The site on this PaaI family thioesterase poses a mixed chemical problem. A binder must satisfy the backbone hydrogen bonds of an exposed β-strand, cover the nonpolar side chains between that strand and a neighbouring helix, and accommodate positive charges on the surrounding loops.

Target sequence: MSDRKTGLKWGADEILAFLERDFPQVFRNGQSYAIERLEPKGVSVRLIAGEAQLRPGGTVSGPTMMELVDLAMYMMLLARHGDAARLCVTTNFSISFLRKPPPGDIVVDLELIKHGRALSVGDARVHAAGREMLVAHGECTYHMVSDSATQSR

The starting design is a 93-residue minibinder: SVKEIEENGEKNGVRLSFNFDISFEEMMERYLPKLQEFRDKFPDNDSVIIRAQKGSDGKAEIEVSLYDPNISEEKLEEFKKKVRKIIEEVENQ

Computed backbone of the complex, before any changes:
């Protein structure tokens, strides 16, 4: 509702409410996320790292960064399609771990580089909060389970 | 099981790729942390990149690469041996 002027079906509050209701496992282990930017083709998501998400030395692990990238892509598709994105599936995923992250929160900036009816490709740039240097880079391909309007007879 | 492909780069580089018959999620949980631990202790860890991939067929792949124009051949061979040892040790657990 709050984002009809932008062309998005869901705003940040709607996305987070959906995840809490239908995918509460996203928030297990005290993980917390903030949507810091939401645009028609881009989203920025901050992982608010608790002690459970940190490796010795206070850094976020690679698996946790991968999870953040995947979640950001899902959030982007939920923002564009609402409930229709519920059952989208990942077909390709890659992530390069470029540098040891400094201690603290991690941010992903995800941009849709392809946004077709059935196929979306996202480019994800991961950095520590307040820093510009990338600690990871990812690419995601998701397949939408489109509504019946795209499969009309 | 794990299948290795080594690809030597020009000018003191190497790329070791490992294909896995386990799920991407299991590979990420079992192998990635050990490889990241190794990279974090490597003297110039900015020269080491770890790449993880899940393809459309669901197969999991991890690639560990090093590019350092100043690295000695001895250190390059040590790097390769250590990466392979990590993969083998995790597989045998």
């Amino acid at each position: 509702m709050s984002d009809r002027k932008t062309g998005l079906k869901w705003g940040a509050d709607e996305i987070l409410a959906f995840l809490e209701r239908d995918f509460p496992q996203v928030f297990r282990n005290g993980q917390s996320y903030a949507i810091e930017r939401l645009e028609p083709k881009g989203v920025s998501v901050r992982l608010i790292a608790g002690e459970a998400q940190l490796r010795p030395g206070g850094t976020v692990s690679g698996p946790t960064m991968m999870e953040l990238v995947d979640l950001a892509m899902y959030m982007m598709l939920l923002a564009r399609h609402g409930d229709a994105a519920r059952l989208c599936v990942t077909t390709n995923f890659s992530i390069s771990f470029l540098r040891k992250p400094p201690p603290g929160d991690i941010v992903v900036d995800l941009e849709l580089i392809k946004h077709g009816r059935a196929l979306s490709v996202g480019d994800a740039r991961v950095h520590a909060a307040g820093r510009e240097m990338l600690v990871a880079h990812g690419e995601c391909t998701y397949h939408m389970v489109s509504d019946s309007a795209t499969q009309s007879r | 099981s794990v299948k290795e492909i080594e690809e030597n780069g020009e000018k003191n580089g190497v790329r070791l790729s490992f294909n896995f018959d386990i799920s991407f999620e299991e590979m990420m949980e079992r192998y990635l942390p050990k490889l990241q631990e190794f990279r974090d202790k490597f003297p110039d860890n900015d020269s080491v990149i770890i790449r993880a991939q899940k393809g459309s067929d669901g197969k999991a792949e991890i690639e560990v690469s090093l590019y350092d124009p100043n690295i000695s051949e001895e250190k390059l061979e040590e790097f390769k041996k250590k990466v392979r040892k990590i993969i083998e040790e995790v597989e045998n657990q």

All structures and binding outcomes here are computational predictions, and none has been measured.

The binder's third strand pairs with the target's strand, while its first helix lies across target Pro63, Met66, Phe93 and Phe97. Each variant mutates the binder and is compared with the baseline, the best design so far. Mutations carry forward only when their variant becomes the baseline.

## Variant 1: A52D

A52D, in the third strand, is predicted to impair binding. Aspartate keeps alanine's backbone hydrogen bond with target Ile95, but nearby binder Ile50 loses contact with target Phe97. A carboxylate is costly to remove from water and probably suits these nonpolar surroundings poorly.

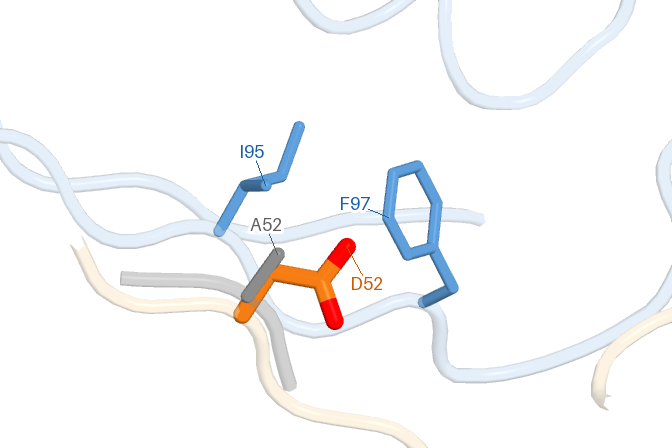
A52D beside target Ile95 and Phe97, with the old side chain in gray, the new one in orange and target residues in blue. Throughout, dashed lines are the polar contacts of just the one model drawn; the text counts only contacts that most of the models share.

## Variant 2: I49V

I49V leaves predicted binding about the same, so the baseline stands. Both β-branched side chains rest against target Leu98 from the third strand, suggesting that isoleucine's extra carbon adds little.

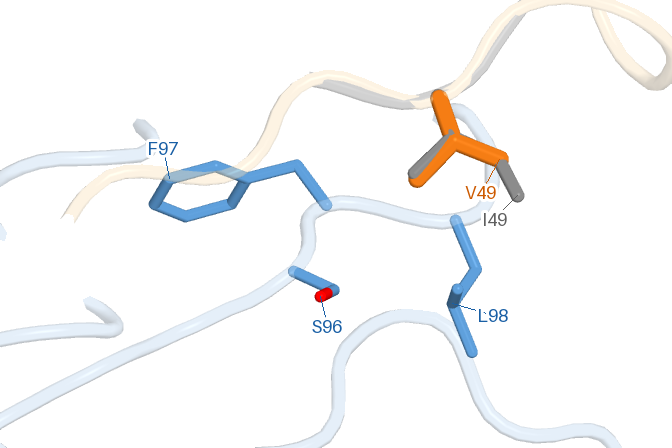
I49V with target Ser96, Phe97 and Leu98.

## Variant 3: L32Y

The first-helix mutation L32Y gives a poorer predicted binder. Tyrosine meets target Gly62, Pro63 and Phe97 as leucine does, and binder Met28 gains contact with target Pro63. However, binder Gln36 loses its hydrogen bond to target Gly62, and binder Ile50 no longer presses on target Phe97. The larger ring seems to fit at its neighbours' expense.

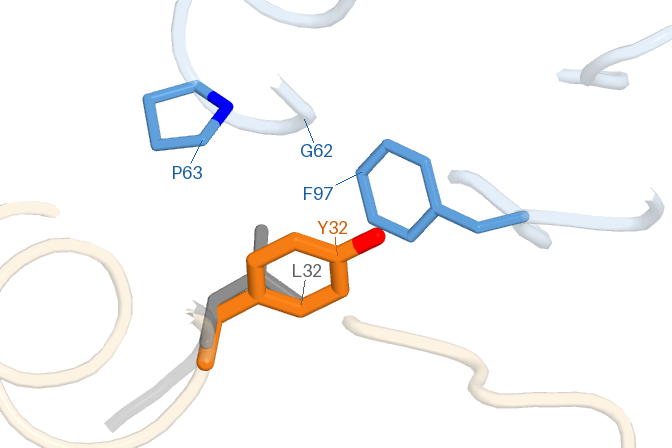
L32Y with target Gly62, Pro63 and Phe97.

## Variant 4: Q36R, D40P, I50M, A52V

Together, Q36R, D40P, I50M and A52V are predicted to destabilize the complex greatly. In the baseline, the two helix residues contact target Gly62 and Lys100, and the two strand residues pair with target Phe97 and Ile95. The variant cannot be placed reliably, so its contacts are unknown. Proline may disrupt the helix and arginine may repel target Arg55, but neither effect is isolated.

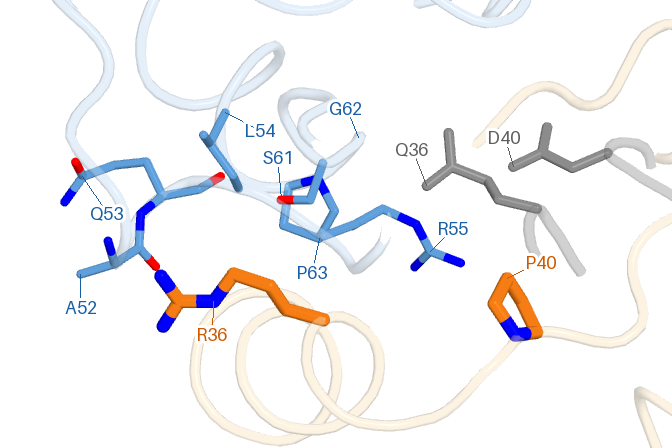
Q36R and D40P overlaid on the baseline pose, near target Arg55, Gly62 and Pro63.

## Variant 5: E37Y

With E37Y, predicted binding is essentially unchanged. The glutamate, on the first helix, only grazes target Arg55, and tyrosine finds no lasting partner. This position appears peripheral.

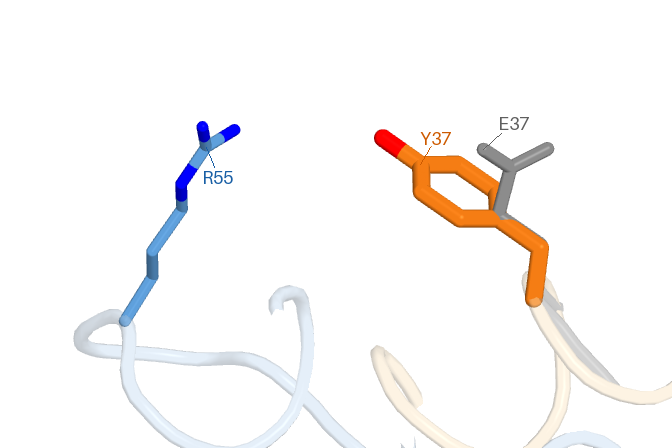
E37Y with target Arg55.

## Variant 6: S56A

S56A is predicted to bind about as well as the baseline. This loop residue hydrogen-bonds to target Thr91 backbone to backbone, a bond that alanine keeps without needing a hydroxyl.

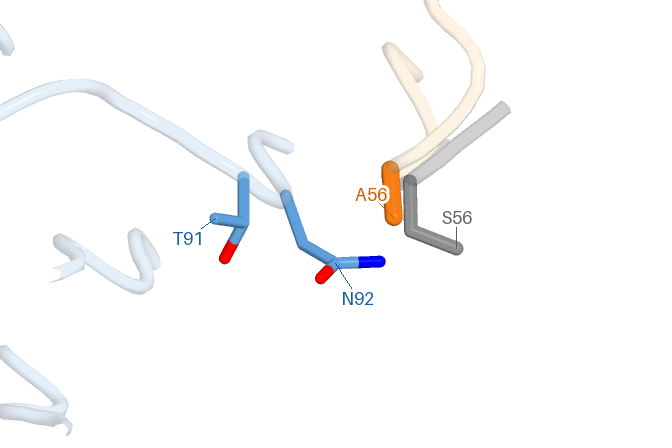
S56A with target Thr91 and Asn92.

## Variant 7: L32R

L32R is predicted to bind far worse. Of leucine's contacts with target Gly62, Pro63 and Phe97, arginine retains only the proline, and a new contact between binder Lys54 and target Phe93 does not compensate. Taken with the tyrosine result, this suggests that binder position 32 needs a compact, nonpolar side chain.

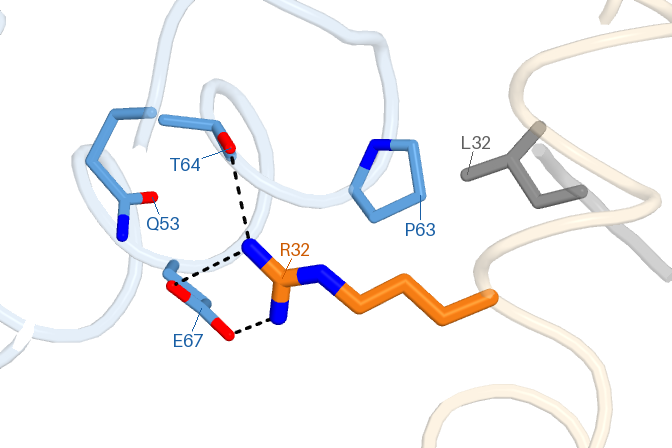
L32R with the baseline binder overlaid on the new pose, near target Gln53, Pro63, Thr64 and Glu67.

## Variant 8: G55L

G55L makes no appreciable difference to predicted binding. At this end of the third strand, leucine merely brushes target Thr91 and Asn92, as glycine does. Binder Ile50 loses its packing against target Phe97, so that loss alone probably does not explain the earlier results for A52D and L32Y.

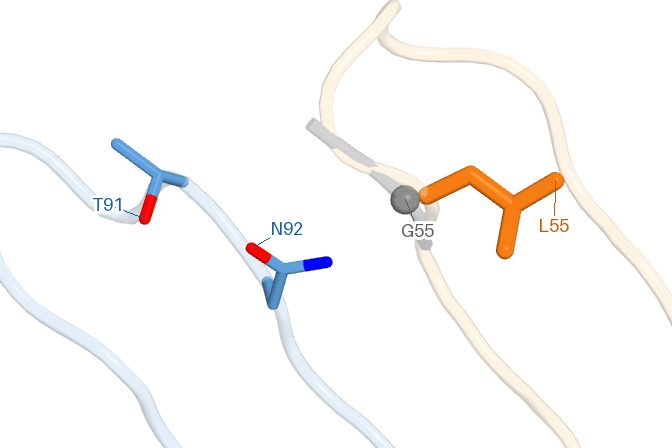
G55L with target Thr91 and Asn92.

## Variant 9: M28Y, I49Q, A52R, K54N

Combining M28Y, I49Q, A52R and K54N yields a far poorer predicted binder. In the baseline, binder Met28 covers target Met66 and Phe97, binder Ile49 meets target Leu98, and binder Ala52 and Lys54 pair with the target strand. No trustworthy arrangement emerges for the variant. Added bulk and polarity on a nonpolar surface are plausible causes, though no single mutation can be blamed.

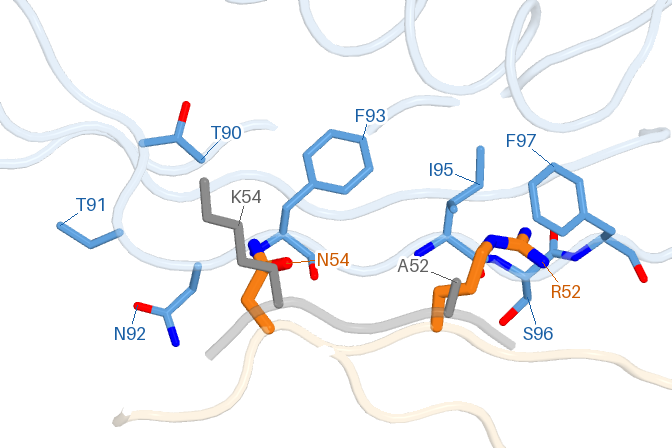
A52R and K54N overlaid on the baseline pose, along target Thr91, Phe93, Ile95 and Phe97.

## Variant 10: R39K, D46F, I50M, G55A

The set R39K, D46F, I50M and G55A is predicted to be roughly neutral and is not retained. Lysine replaces arginine's hydrogen bond to the target Phe97 backbone with packing on that residue. Methionine preserves isoleucine's backbone pairing and packing with the same phenylalanine, although binder Met28 loses touch with it. Binder positions 46 and 55 have little or no target contact before or after. The changes may each be mild, or they may offset one another.

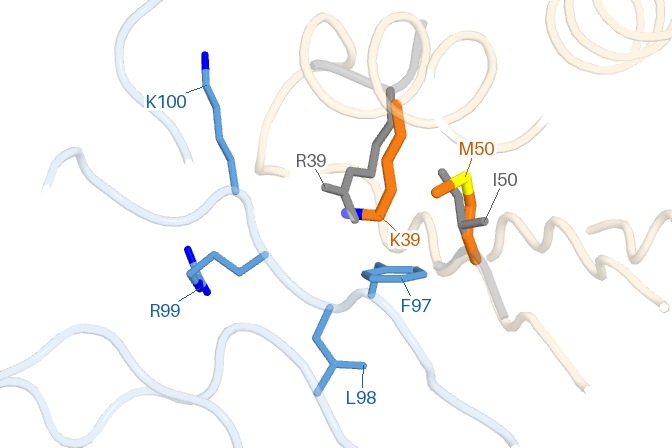
R39K and I50M with target Phe97, Leu98, Arg99 and Lys100.

## Variant 11: Q36E

Q36E, in the first helix, is predicted to improve binding, and this variant becomes the baseline. Glutamate keeps glutamine's hydrogen bond to the backbone of target Gly62 and adds a salt bridge with target Arg55. The likely advantage is a complementary charge with almost no change in shape.

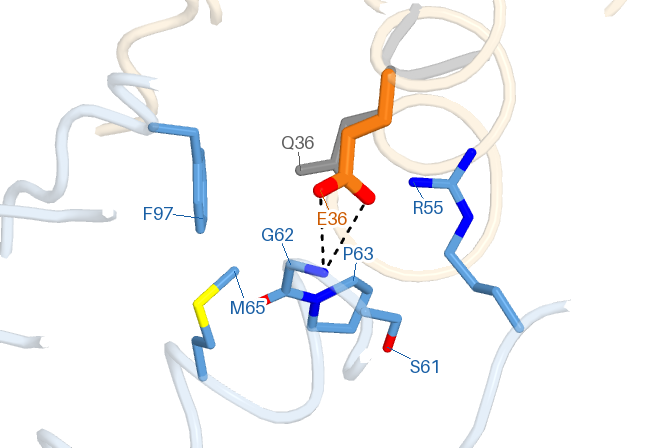
Q36E with target Arg55, Ser61, Gly62 and Pro63.

## Variant 12: M28D, L32M, R39E, Q53E

M28D, L32M, R39E and Q53E together are predicted to impair binding severely. In the baseline, binder Met28 and Leu32 cover the nonpolar patch, binder Arg39 bonds to target Phe97, and binder Gln53 touches target Ser94. The variant's placement is too uncertain to assign contacts. Aspartate facing target Met66 and Phe97 is a reasonable suspect, but the other mutations may contribute.

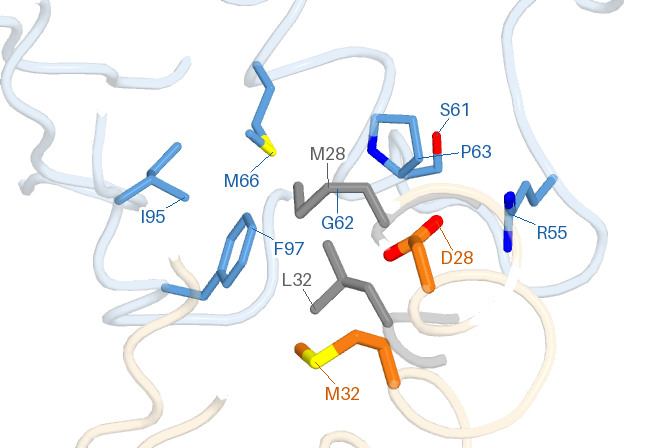
M28D and L32M overlaid on the baseline pose, near target Pro63, Met66 and Phe97.

## Variant 13: F38L, R39I, D40E, K80R

The variant carrying F38L, R39I, D40E and K80R is predicted to bind worse. Binder Arg39, despite lying near the like charge of target Arg55, bonds to the target Phe97 backbone and leans on target Arg99. Isoleucine does neither. D40E exchanges a salt bridge with target Arg55 for one with target Lys100, while binder positions 38 and 80 make no persistent contact either way. Losing the arginine is the likeliest cause, though it is not tested alone here.

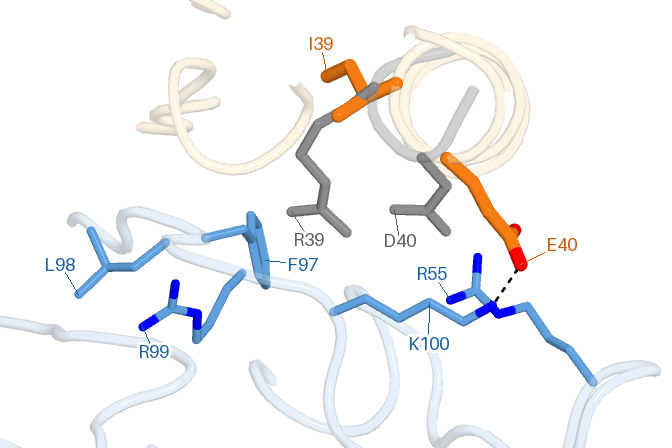
D40E and R39I with target Arg55, Phe97, Arg99 and Lys100.

## Variant 14: L32I, R51K, Q53E, G55K

L32I, R51K, Q53E and G55K are jointly predicted to stabilize the complex, and all four join Q36E in the baseline. Isoleucine, still compact and nonpolar, keeps contact with target Pro63 and Phe97 but gives up target Gly62. On the binder's strand, position 53 still meets target Ser94, and positions 51 and 55 still only skim the target. These contacts do not explain the gain, which belongs to the group as a whole.

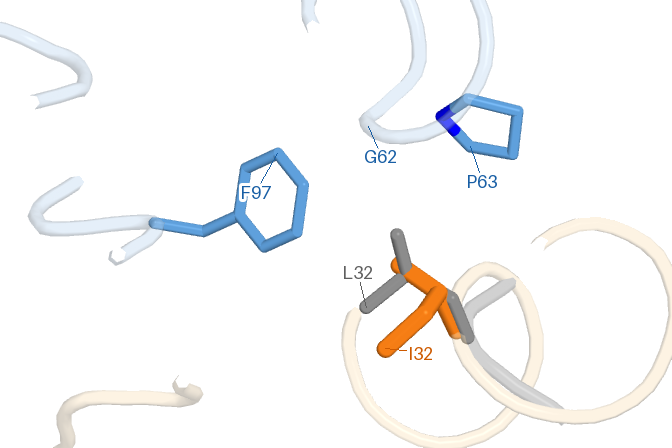
L32I with target Gly62, Pro63 and Phe97.

## Variant 15: F24N

F24N produces a poorer predicted binder. From the first helix, phenylalanine lies against target Met66 and Phe93, whereas asparagine holds no steady contact. The small polar amide apparently cannot replace the ring's coverage of this hydrophobic surface.

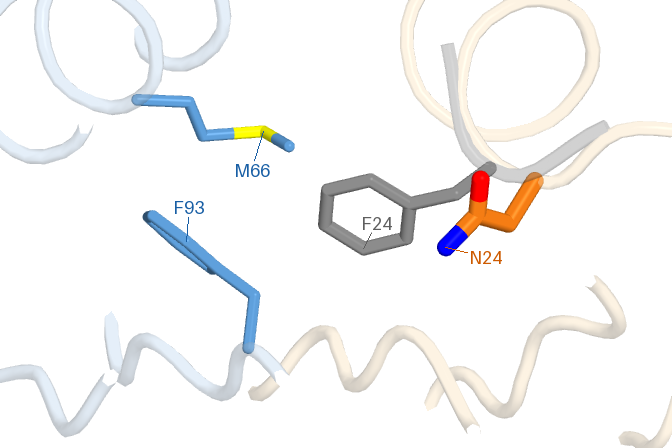
F24N with target Met66 and Phe93.

## Variant 16: R39E

On its own, R39E is predicted to destabilize the complex. Glutamate loses both the hydrogen bond to the target Phe97 backbone and the packing against target Arg99, although binder Asp40 gains a salt bridge with target Lys100. An acid might seem suited to this basic loop, but it is shorter than arginine and cannot donate a hydrogen bond to a backbone carbonyl. Reach probably matters here, consistent with lysine keeping contact in variant 10.

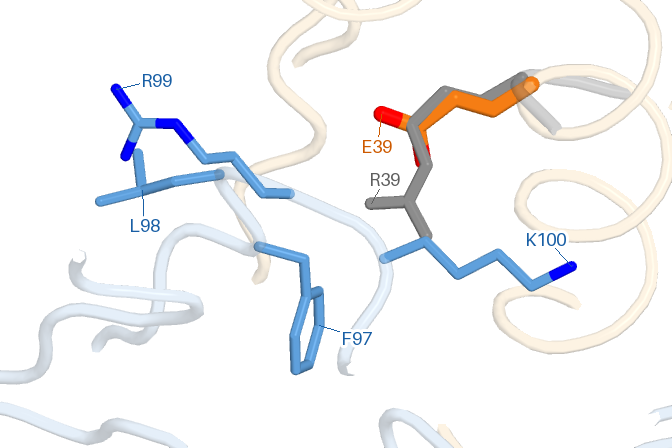
R39E with target Phe97, Leu98, Arg99 and Lys100.

## Variant 17: M28L, E36N, R39D, I49W

With M28L, E36N, R39D and I49W, the design is predicted to bind much worse. The original residues supply hydrogen bonds to target Gly62 and Phe97 and nonpolar contacts that include target Met66 and Leu98. The variant has no dependable modelled position. Removing binder Glu36 and Arg39 runs against the earlier single-mutation results, but the four effects cannot be separated.

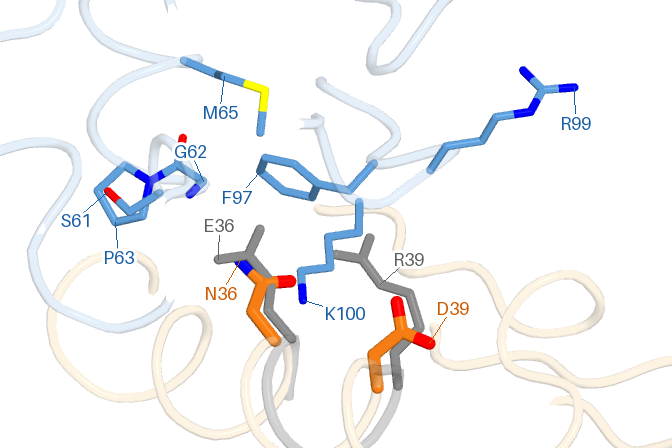
E36N and R39D with target Gly62, Phe97, Arg99 and Lys100.

## The resulting design

The best design is variant 14, which carries L32I, Q36E, R51K, Q53E and G55K. It is a far better predicted binder than the start, and its interface is modelled with confidence.

Final sequence: SVKEIEENGEKNGVRLSFNFDISFEEMMERYIPKLEEFRDKFPDNDSVIIKAEKKSDGKAEIEVSLYDPNISEEKLEEFKKKVRKIIEEVENQ

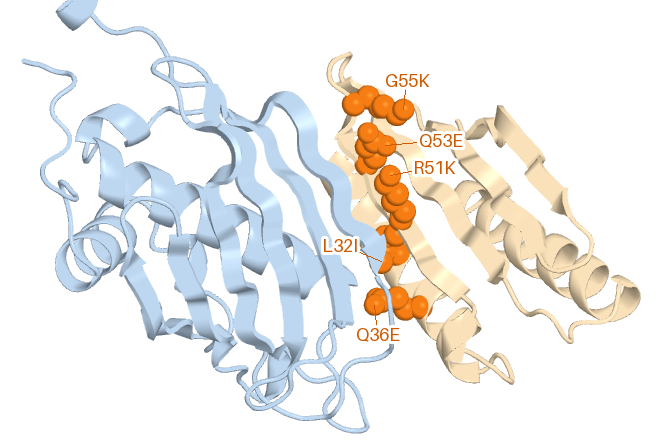
The final complex, with the target in pale blue, the binder in pale orange and side chains that differ from the start as orange spheres.

The predictions favor a binder strand whose positions 50, 52 and 54 pair with the backbone of target Phe97, Ile95 and Phe93. Alanine is preferred to aspartate at binder position 52, and either isoleucine or valine serves at 49. The single mutations at binder positions 37, 55 and 56 change little.

On the binder's helix, they favor nonpolar coverage of target Pro63, Met66, Phe93 and Phe97. This comes from phenylalanine at 24, leucine or isoleucine at 32, and methionine at 28, although the last is never varied alone. Beside that patch, they favor glutamate at binder position 36 and a long, basic side chain at 39, where Glu36 and Arg39 both hydrogen-bond to target backbone. The salt bridge from binder Glu36 to target Arg55 is absent from the final model, so it is less certain than the bond to target Gly62.

The changes to avoid in the binder, according to these predictions, are a small polar residue at 24, a bulky ring or a charge at 32, an acid at 39 or 52, and several drastic substitutions across the interface at once.